# Reshaping a nanobody against a Listeria helix-turn-helix protein

The starting design was a 114-residue nanobody, modelled against a helix-turn-helix protein from Listeria, or possibly one domain of it.

Target: MAQRQGFTIITNRVIDDEQLKGADKLVFMAICRYAHNKTRKCHPSRETLMKKAGVSKKPFQTSLTTLEARGYICIERRTSNGLKLSNEYTVMG

Starting nanobody: QVQLQESGGGLVQAGGSLRLSCAASGSTISNAYAGWYRQAPGKQREFVAISSPDLSAYAGSVKGRFTISRDNAKNTVYLQMNSLEPEDTAVYYCNVYLNYQEYWGQGTQVTVSA

Predicted starting complex, target first:
């Protein structure tokens, strides 16, 4: 089976934001990697995002907070039958 | 091709409210990302609020006080600004992100007096 090489589009807004730290941009990139092309939504686990971004737990959480506060993502906490599910992330532009 | 016209700015006392409007022409913006940025004299332009078709996000300094909304029938985006503070004084710019193209309005001045 031939495999296709994929790609991820990152807008210049996040790249050009010099107030973001490197970890913030890596976490954003990881979220974009899983975002649906049309809805811009995804729900990868925190572990998945941390591994893809190459960051540990504390920097990862700090970066999520920063990205949300600066309007790059929306985060929706999810549950089903009282059980916590992975977050849903929406890329905002 | 997208043209944006802001309105609704003005002078208001601290604690007051204003509603900014951003009317778009040239293309329908109902499926775009639309938002507001502001720039005070001598400062960098900063994020205020952004709306996708179904979600909104806010800068921490305005969360709880400002609300972004849309009227798709009028092709218009609004920013309701409540509990205004002198630090909110700035030129407010409408921003639309559509089909990987970014569009800006001319800006509207908001001045909040102590």
């Amino acid at each position: 089976m031939a495999q296709r090489q994929g790609f991820t589009i990152i807008t210049n807004r996040v790249i050009d934001d010099e107030q973001l730290k490197g970890a913030d941009k890596l976490v954003f990139m990881a979220i974009c990697r899983y975002a649906h092309n049309k809805t811009r939504k995804c729900h990868p686990s925190r572990e998945t995002l941390m591994k893809k971004a190459g960051v540990s737990k504390k920097p990862f959480q700090t970066s999520l907070t920063t990205l949300e506060a600066r309007g790059y993502i929306c985060i929706e906490r999810r549950t089903s039958n009282g059980l916590k599910l992975s977050n849903e992330y929406t890329v905002m532009g | 091709q997208v043209q944006l016209q802001e309105s609704g700015g003005g002078l208001v006392q601290a604690g007051g409210s204003l509603r900014l409007s951003c009317a778009a022409s040239g293309s329908t913006i109902s499926n775009a990302y639309a938002g507001w940025y502001r720039q005070a004299p001598g400062k960098q332009r900063e994020f205020v609020a952004i709306s996708s078709p179904d979600l909104s996000a806010y800068a921490g300094s305005v969360k709880g006080r400002f609300t972004i909304s849309r009227d798709n029938a009028k092709n218009t985006v609004y920013l309701q600004m409540n509990s205004l503070e002198p630090e909110d004084t700035a030129v407010y710019y409408c921003n639309v992100y559509l089909n990987y193209q970014e569009y800006w309005g001319q800006g509207t001045q908001v001045t909040v007096s102590a």

Numbering runs sequentially along each chain and follows no antibody scheme. The nanobody sat against the end of the target chain, with Tyr33 of CDR1 on target Met92 and Gly93. In CDR2, Ile50 and Leu55 also met Met92, and Leu55 reached target Thr90. In CDR3, Tyr97 lay on target Thr11 and Arg13, and Tyr100 on target Ile9. From the framework, Tyr37 hydrogen-bonded to target Arg13, while Phe47 rested on target Arg70 and Gly71.

All structures and changes in binding described here were computed, and none was measured. Each trial was compared with the current lead, initially the starting design.

## Trial 1: Ser56Ile

Ser56Ile was predicted to impair binding. This CDR2 serine had only grazed target Cys74. A branched, nonpolar side chain may have been awkward there, but the variant could not be placed with confidence, leaving the cause unknown.

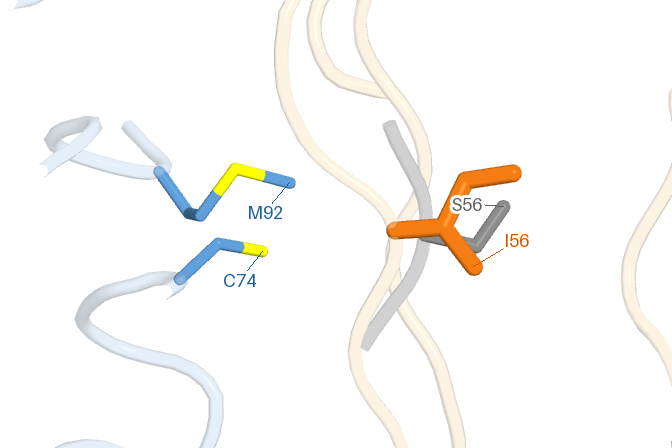
Ser56Ile overlaid on the earlier pose near target Cys74 and Met92, with the old side chain gray, the new one orange and target residues blue. Throughout, dashed lines are the polar contacts of just the one model drawn; only those that persist from model to model count as bonds in the text.

## Trial 2: Tyr33Leu + Tyr100Met

Tyr33Leu + Tyr100Met was expected to give a weaker binder. The tyrosines had covered target Met92, Gly93 and Ile9. Both replacements were hydrophobic but lacked a flat ring, which may have cost packing surface. No reliable pose emerged to check this.

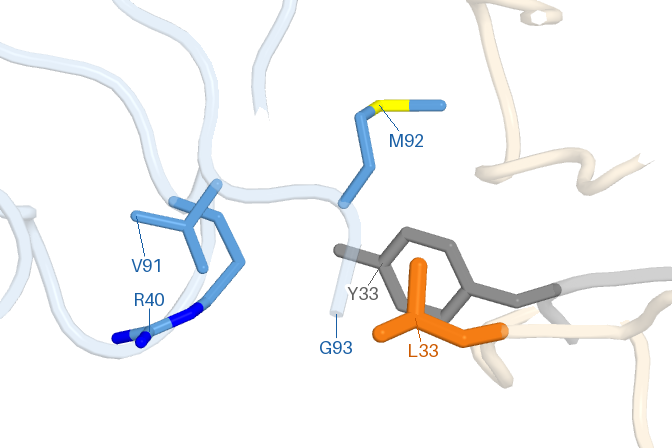
Tyr33Leu with target Arg40, Val91, Met92 and Gly93.

## Trial 3: Ser52Gly + Tyr58Arg + Ala59Val

Predicted binding was reduced by Ser52Gly + Tyr58Arg + Ala59Val. In CDR2, Ser52 had brushed target Met92, Ala59 had brushed target Ala69, and Tyr58 had made no lasting contact. These marginal contacts did not explain the result, and the variant's placement was uncertain.

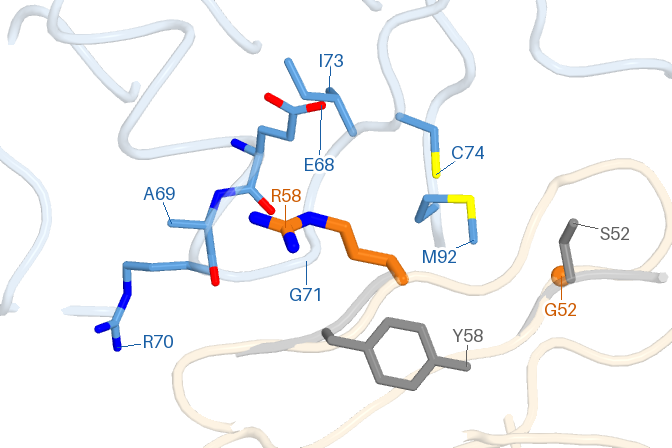
Tyr58Arg and Ser52Gly overlaid on the earlier pose, with target Glu68 to Gly71, Ile73, Cys74 and Met92.

## Trial 4: Ile50Thr + Leu55Tyr

Ile50Thr + Leu55Tyr was predicted to be deleterious. Both original side chains had lain against target Met92. Threonine offers methionine less nonpolar surface, and tyrosine needs more room than leucine. Either could have mattered, but there was no dependable pose to inspect.

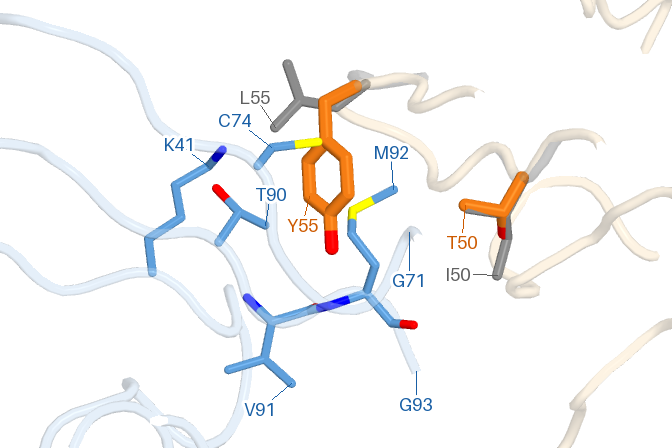
Leu55Tyr and Ile50Thr overlaid on the earlier pose, with target Lys41, Gly71, Cys74 and Thr90 to Gly93.

## Trial 5: Thr28Ser + Asp54Ser + Ala57Asn

Thr28Ser + Asp54Ser + Ala57Asn was expected to reduce affinity. Thr28 in CDR1 had no stable target contact, while Asp54 and Ala57 in CDR2 just reached target Lys41 and Cys74, respectively. Removing an acid near a lysine may have weakened their attraction, though the variant's pose remained unresolved.

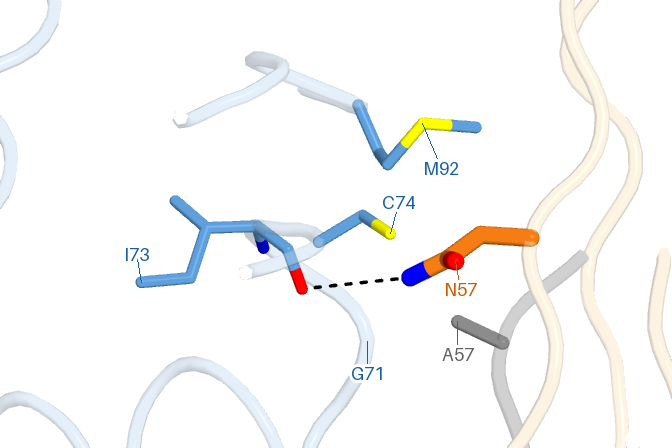
Ala57Asn with target Gly71, Ile73, Cys74 and Met92.

## Trial 6: Tyr33Val + Asp54Glu + Tyr58Ile

A weaker binder was predicted for Tyr33Val + Asp54Glu + Tyr58Ile. Glutamate kept the negative charge near target Lys41, and Tyr58 had no regular partner to lose. The small valine may have covered target Met92 and Gly93 poorly, but no trustworthy pose supported that inference.

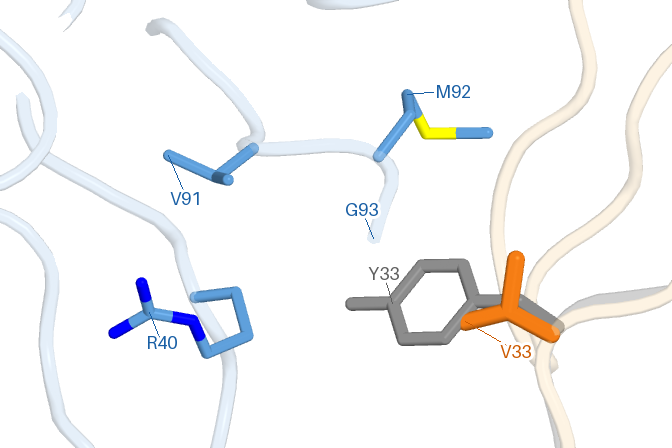
Tyr33Val overlaid on the earlier pose, with target Arg40, Val91, Met92 and Gly93.

## Trial 7: Ser52Ile + Asp54Glu + Tyr97Arg

Ser52Ile + Asp54Glu + Tyr97Arg was predicted to impair binding. The first two substitutions enlarged residues that had lightly touched target Met92 and Lys41. The third put a positive charge where tyrosine had met target Thr11 and Arg13. Repulsion from Arg13 was plausible, although the variant found no convincing placement.

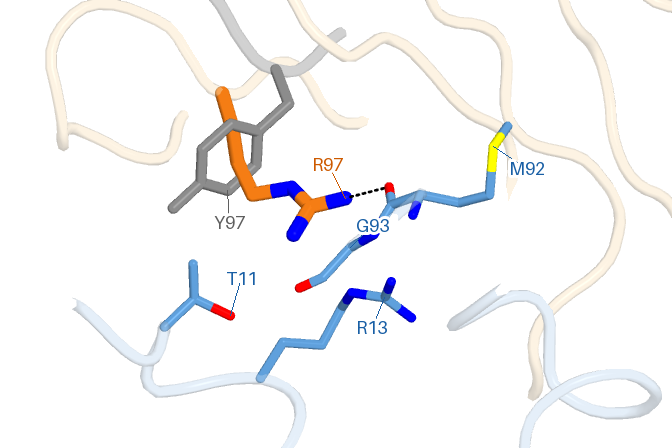
Tyr97Arg with target Thr11, Arg13, Met92 and Gly93.

## Trial 8: Tyr97Asn + Tyr100Phe

Predicted binding was improved by Tyr97Asn + Tyr100Phe. Asn97 gave up the tyrosine's packing against target Thr11 and Arg13, only skimming Thr11 and Gly93. Phe100 stayed on target Ile9, a nonpolar partner with no need for a hydroxyl. The contacts offered no clear reason for the gain, and neither substitution could be credited alone. This variant became the current lead.

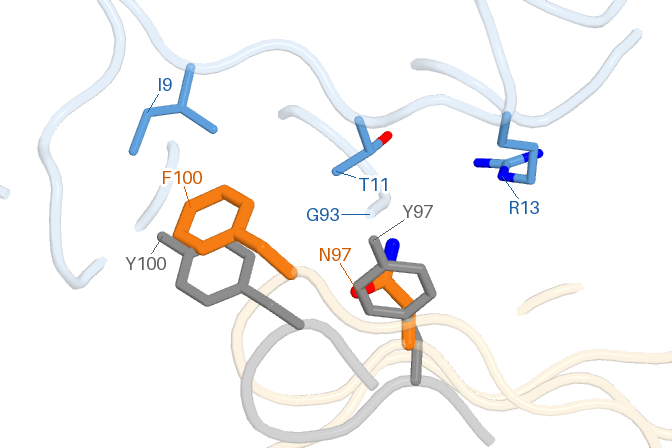
Tyr97Asn and Tyr100Phe with target Ile9, Thr11, Arg13 and Gly93.

## Trial 9: Ile50Pro + Ser52Val + Asp54Tyr

Ile50Pro + Ser52Val + Asp54Tyr was expected to give a much weaker binder. In the current lead, Ile50 lay on target Gly71 and Met92, Ser52 met Met92, and Asp54 formed a salt bridge with target Lys41. Tyrosine could not supply that charge, and proline may have distorted the backbone. The variant had no reliable pose.

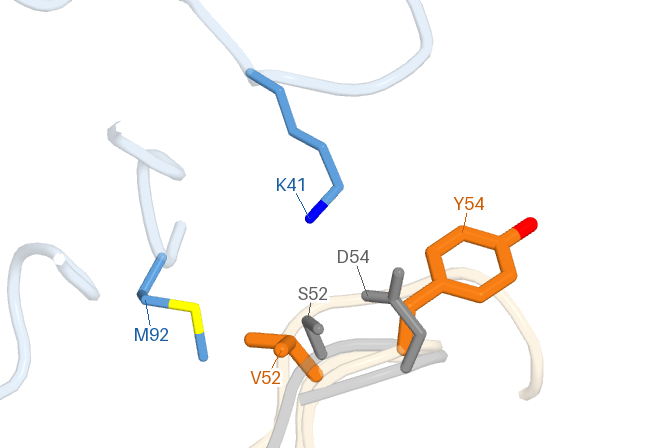
Asp54Tyr and Ser52Val overlaid on the earlier pose, with target Lys41 and Met92.

## Trial 10: Tyr33Phe

Tyr33Phe was predicted to be beneficial. Removing the hydroxyl cost a hydrogen bond to the backbone of target Val91, but the ring stayed on Met92 and Gly93 and now also met target Arg40. Elsewhere, binder Asn97 settled on Gly93 and Phe100 reached Arg40, while Leu55 left Met92.

The added packing apparently outweighed the lost bond, perhaps because a hydroxyl must give up its bonds to water when buried. Phe33 joined the current lead.

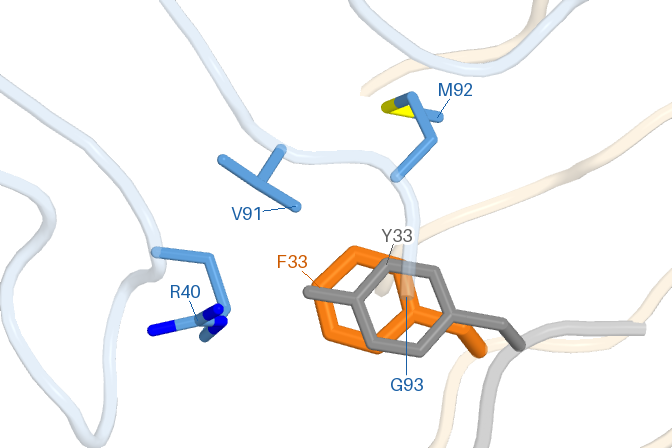
Tyr33Phe with target Arg40, Val91, Met92 and Gly93.

## Trial 11: Asp54Ile

Asp54Ile was expected to reduce affinity sharply. It replaced the acid paired with target Lys41 by an uncharged, nonpolar side chain, and the complex could no longer be modelled confidently. Because it was made alone, this substitution showed that position 54 mattered, probably through its salt bridge.

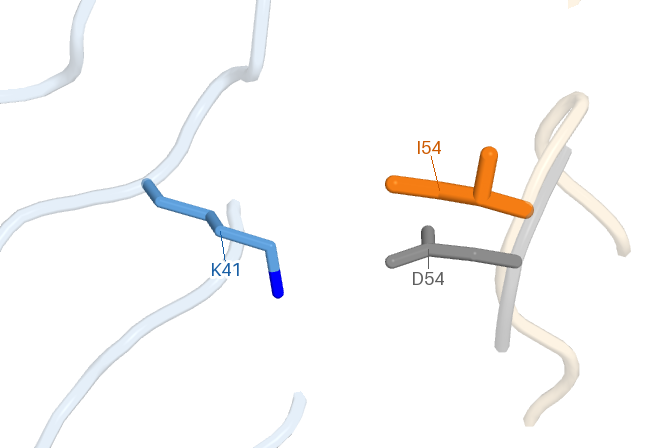
Asp54Ile with target Lys41.

## Trial 12: Phe33Ile + Ile50Ala + Ala59Asp

Predicted binding was greatly reduced by Phe33Ile + Ile50Ala + Ala59Asp. Ile33 held target Met92 but lost Arg40 and Gly93, and Ala50 scarcely reached Met92. Asp59, like alanine, only grazed target Ala69. Binder Asn97 also left Gly93, although Phe100 gained target Asn37. Shrinking the side chains around Met92 probably left that patch poorly covered.

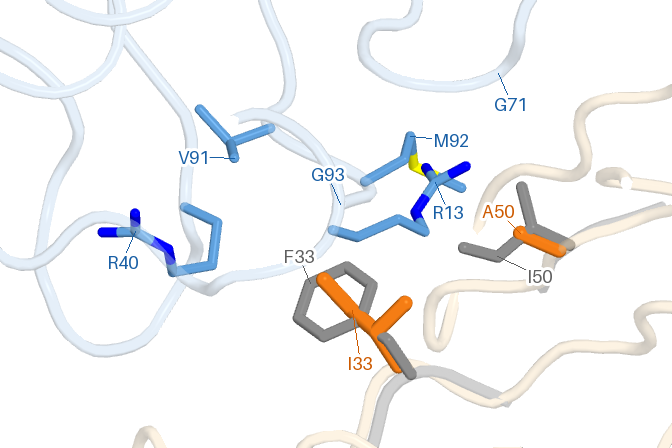
Phe33Ile and Ile50Ala with target Arg13, Arg40, Gly71 and Val91 to Gly93.

## Trial 13: Leu55Lys + Ser56Lys + Asn95Leu

Leu55Lys + Ser56Lys + Asn95Leu was expected to give a much stronger binder. Leu55 had rested on target Cys74, Glu76 and Thr90. Lys55 instead formed a salt bridge with Glu76 and lay against Met92, despite approaching the like charge of target Lys41. Lysine may suit this spot because it joins a nonpolar stem to a charged tip. Lys56 brushed Cys74, where serine had made no lasting contact.

In CDR3, Leu95 packed against target Arg13, which Asn95 had not steadily touched. Binder Glu102 gained hydrogen bonds to target Thr11 and the Arg13 backbone, and framework Trp104 also met Arg13, while Ser52 left Met92. Either the new salt bridge or the enclosure of Arg13 could have driven the gain. All three substitutions entered the current lead.

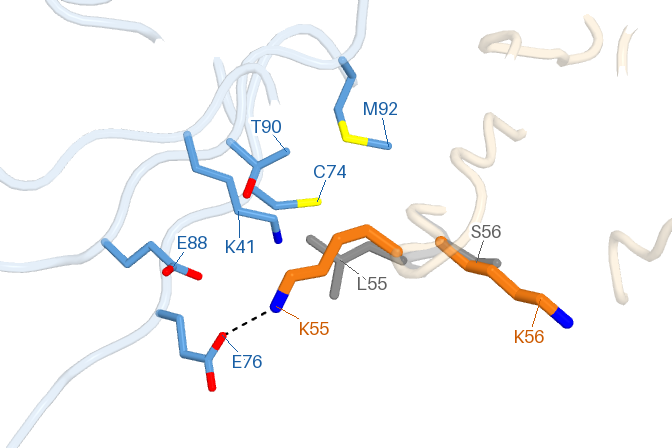
Leu55Lys and Ser56Lys with target Lys41, Cys74, Glu76, Glu88, Thr90 and Met92.

## Trial 14: Ile50Leu + Asp54Lys + Asn97Leu

Ile50Leu + Asp54Lys + Asn97Leu was predicted to be strongly deleterious. Leu50 and Leu97 preserved the contacts with target Met92 and Gly93, but Lys54 lost the salt bridge to target Lys41 and found no other partner. Target Arg13 also lost its packing with binder Leu95 and Trp104 and its salt bridge with Glu102. New contacts from binder Gln44 to target Glu18 and from Glu102 to target Asn12 apparently did not compensate. The charge reversal was a likely contributor, given the Asp54Ile result.

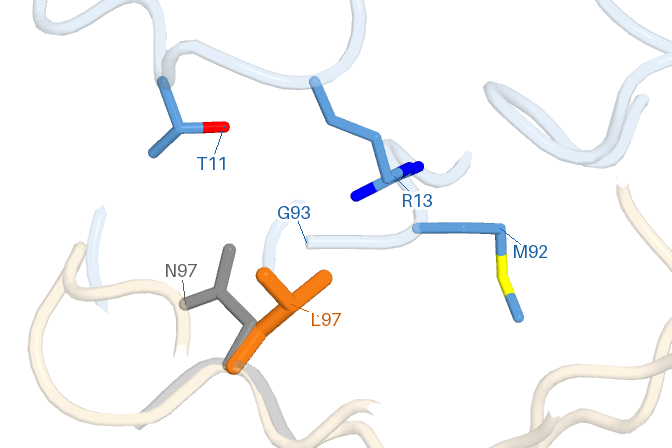
Asn97Leu with target Thr11, Arg13, Met92 and Gly93.

## Trial 15: Phe33Tyr + Phe100Leu

Phe33Tyr + Phe100Leu was predicted to impair binding. Tyr33 kept the ring's contacts and regained the hydrogen bond to the target Val91 backbone. Leu100 held target Ile9 and Thr11 but, unlike phenylalanine, missed Arg40. That loss may have contributed, as may the return to tyrosine, already less favored in trial 10.

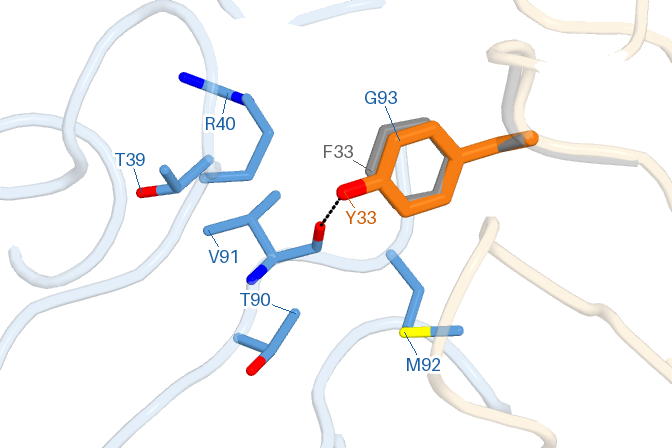
Phe33Tyr with target Thr39, Arg40 and Thr90 to Gly93.

## Trial 16: Phe33Tyr + Ile50Tyr

Phe33Tyr + Ile50Tyr was expected to reduce affinity. Tyr33 retained target Arg40, Met92 and Gly93, while Tyr50 kept Met92 and extended to target Arg13. Binder Ser52 gained Met92 and Lys55 gained target Cys74. However, Arg13 lost its salt bridge with binder Glu102 and its packing with Trp104, and Asn97 left Gly93. The larger ring at position 50 may have displaced more useful contacts than it made.

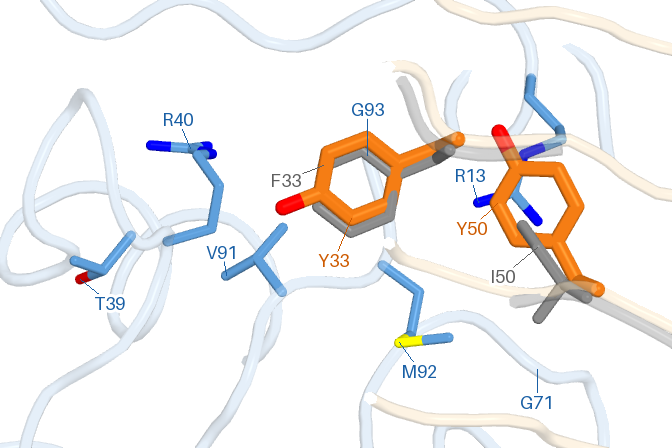
Phe33Tyr and Ile50Tyr with target Arg13, Thr39, Arg40, Gly71 and Val91 to Gly93.

## The final design

The best design came from trial 13 and carried Tyr33Phe + Leu55Lys + Ser56Lys + Asn95Leu + Tyr97Asn + Tyr100Phe. It was expected to bind far more strongly than the starting nanobody, and its interface was modelled with confidence.

Final nanobody: QVQLQESGGGLVQAGGSLRLSCAASGSTISNAFAGWYRQAPGKQREFVAISSPDKKAYAGSVKGRFTISRDNAKNTVYLQMNSLEPEDTAVYYCLVNLNFQEYWGQGTQVTVSA

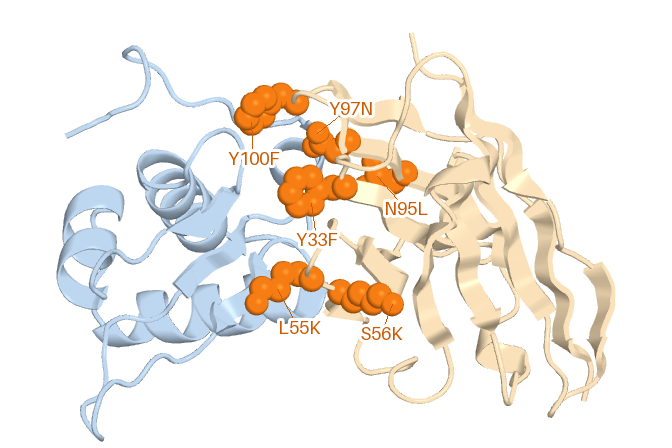
The final complex, with the target pale blue, the binder pale orange and side chains that differ from the start as orange spheres.

## What this target wants from a binder

The predictions favored close nonpolar packing around target Met92 and Gly93, supplied by binder Phe33 and Ile50, with the small Asn97 alongside. Phenylalanine also suited binder position 100, spanning target Ile9, Thr11 and Arg40. In CDR2 they favored complementary charges, with Asp54 facing target Lys41 and Lys55 facing target Glu76.

Target Arg13 was the other hub. In the favored arrangement, binder Leu95 and Trp104 packed against it, Tyr37 hydrogen-bonded to it and Glu102 supplied a salt bridge. Framework Phe47 on target Arg70 and Gly71, and Gln44 hydrogen-bonded to target Gln19, completed the interface.

The predictions argued against removing or reversing the charge at binder position 54, isoleucine at 56, replacing the rings at 33 or 100 with aliphatic side chains, and disturbing the contacts around target Arg13. Only Tyr33Phe, Asp54Ile and Ser56Ile were tried alone, so the other preferences rested on combined substitutions and modelled contacts.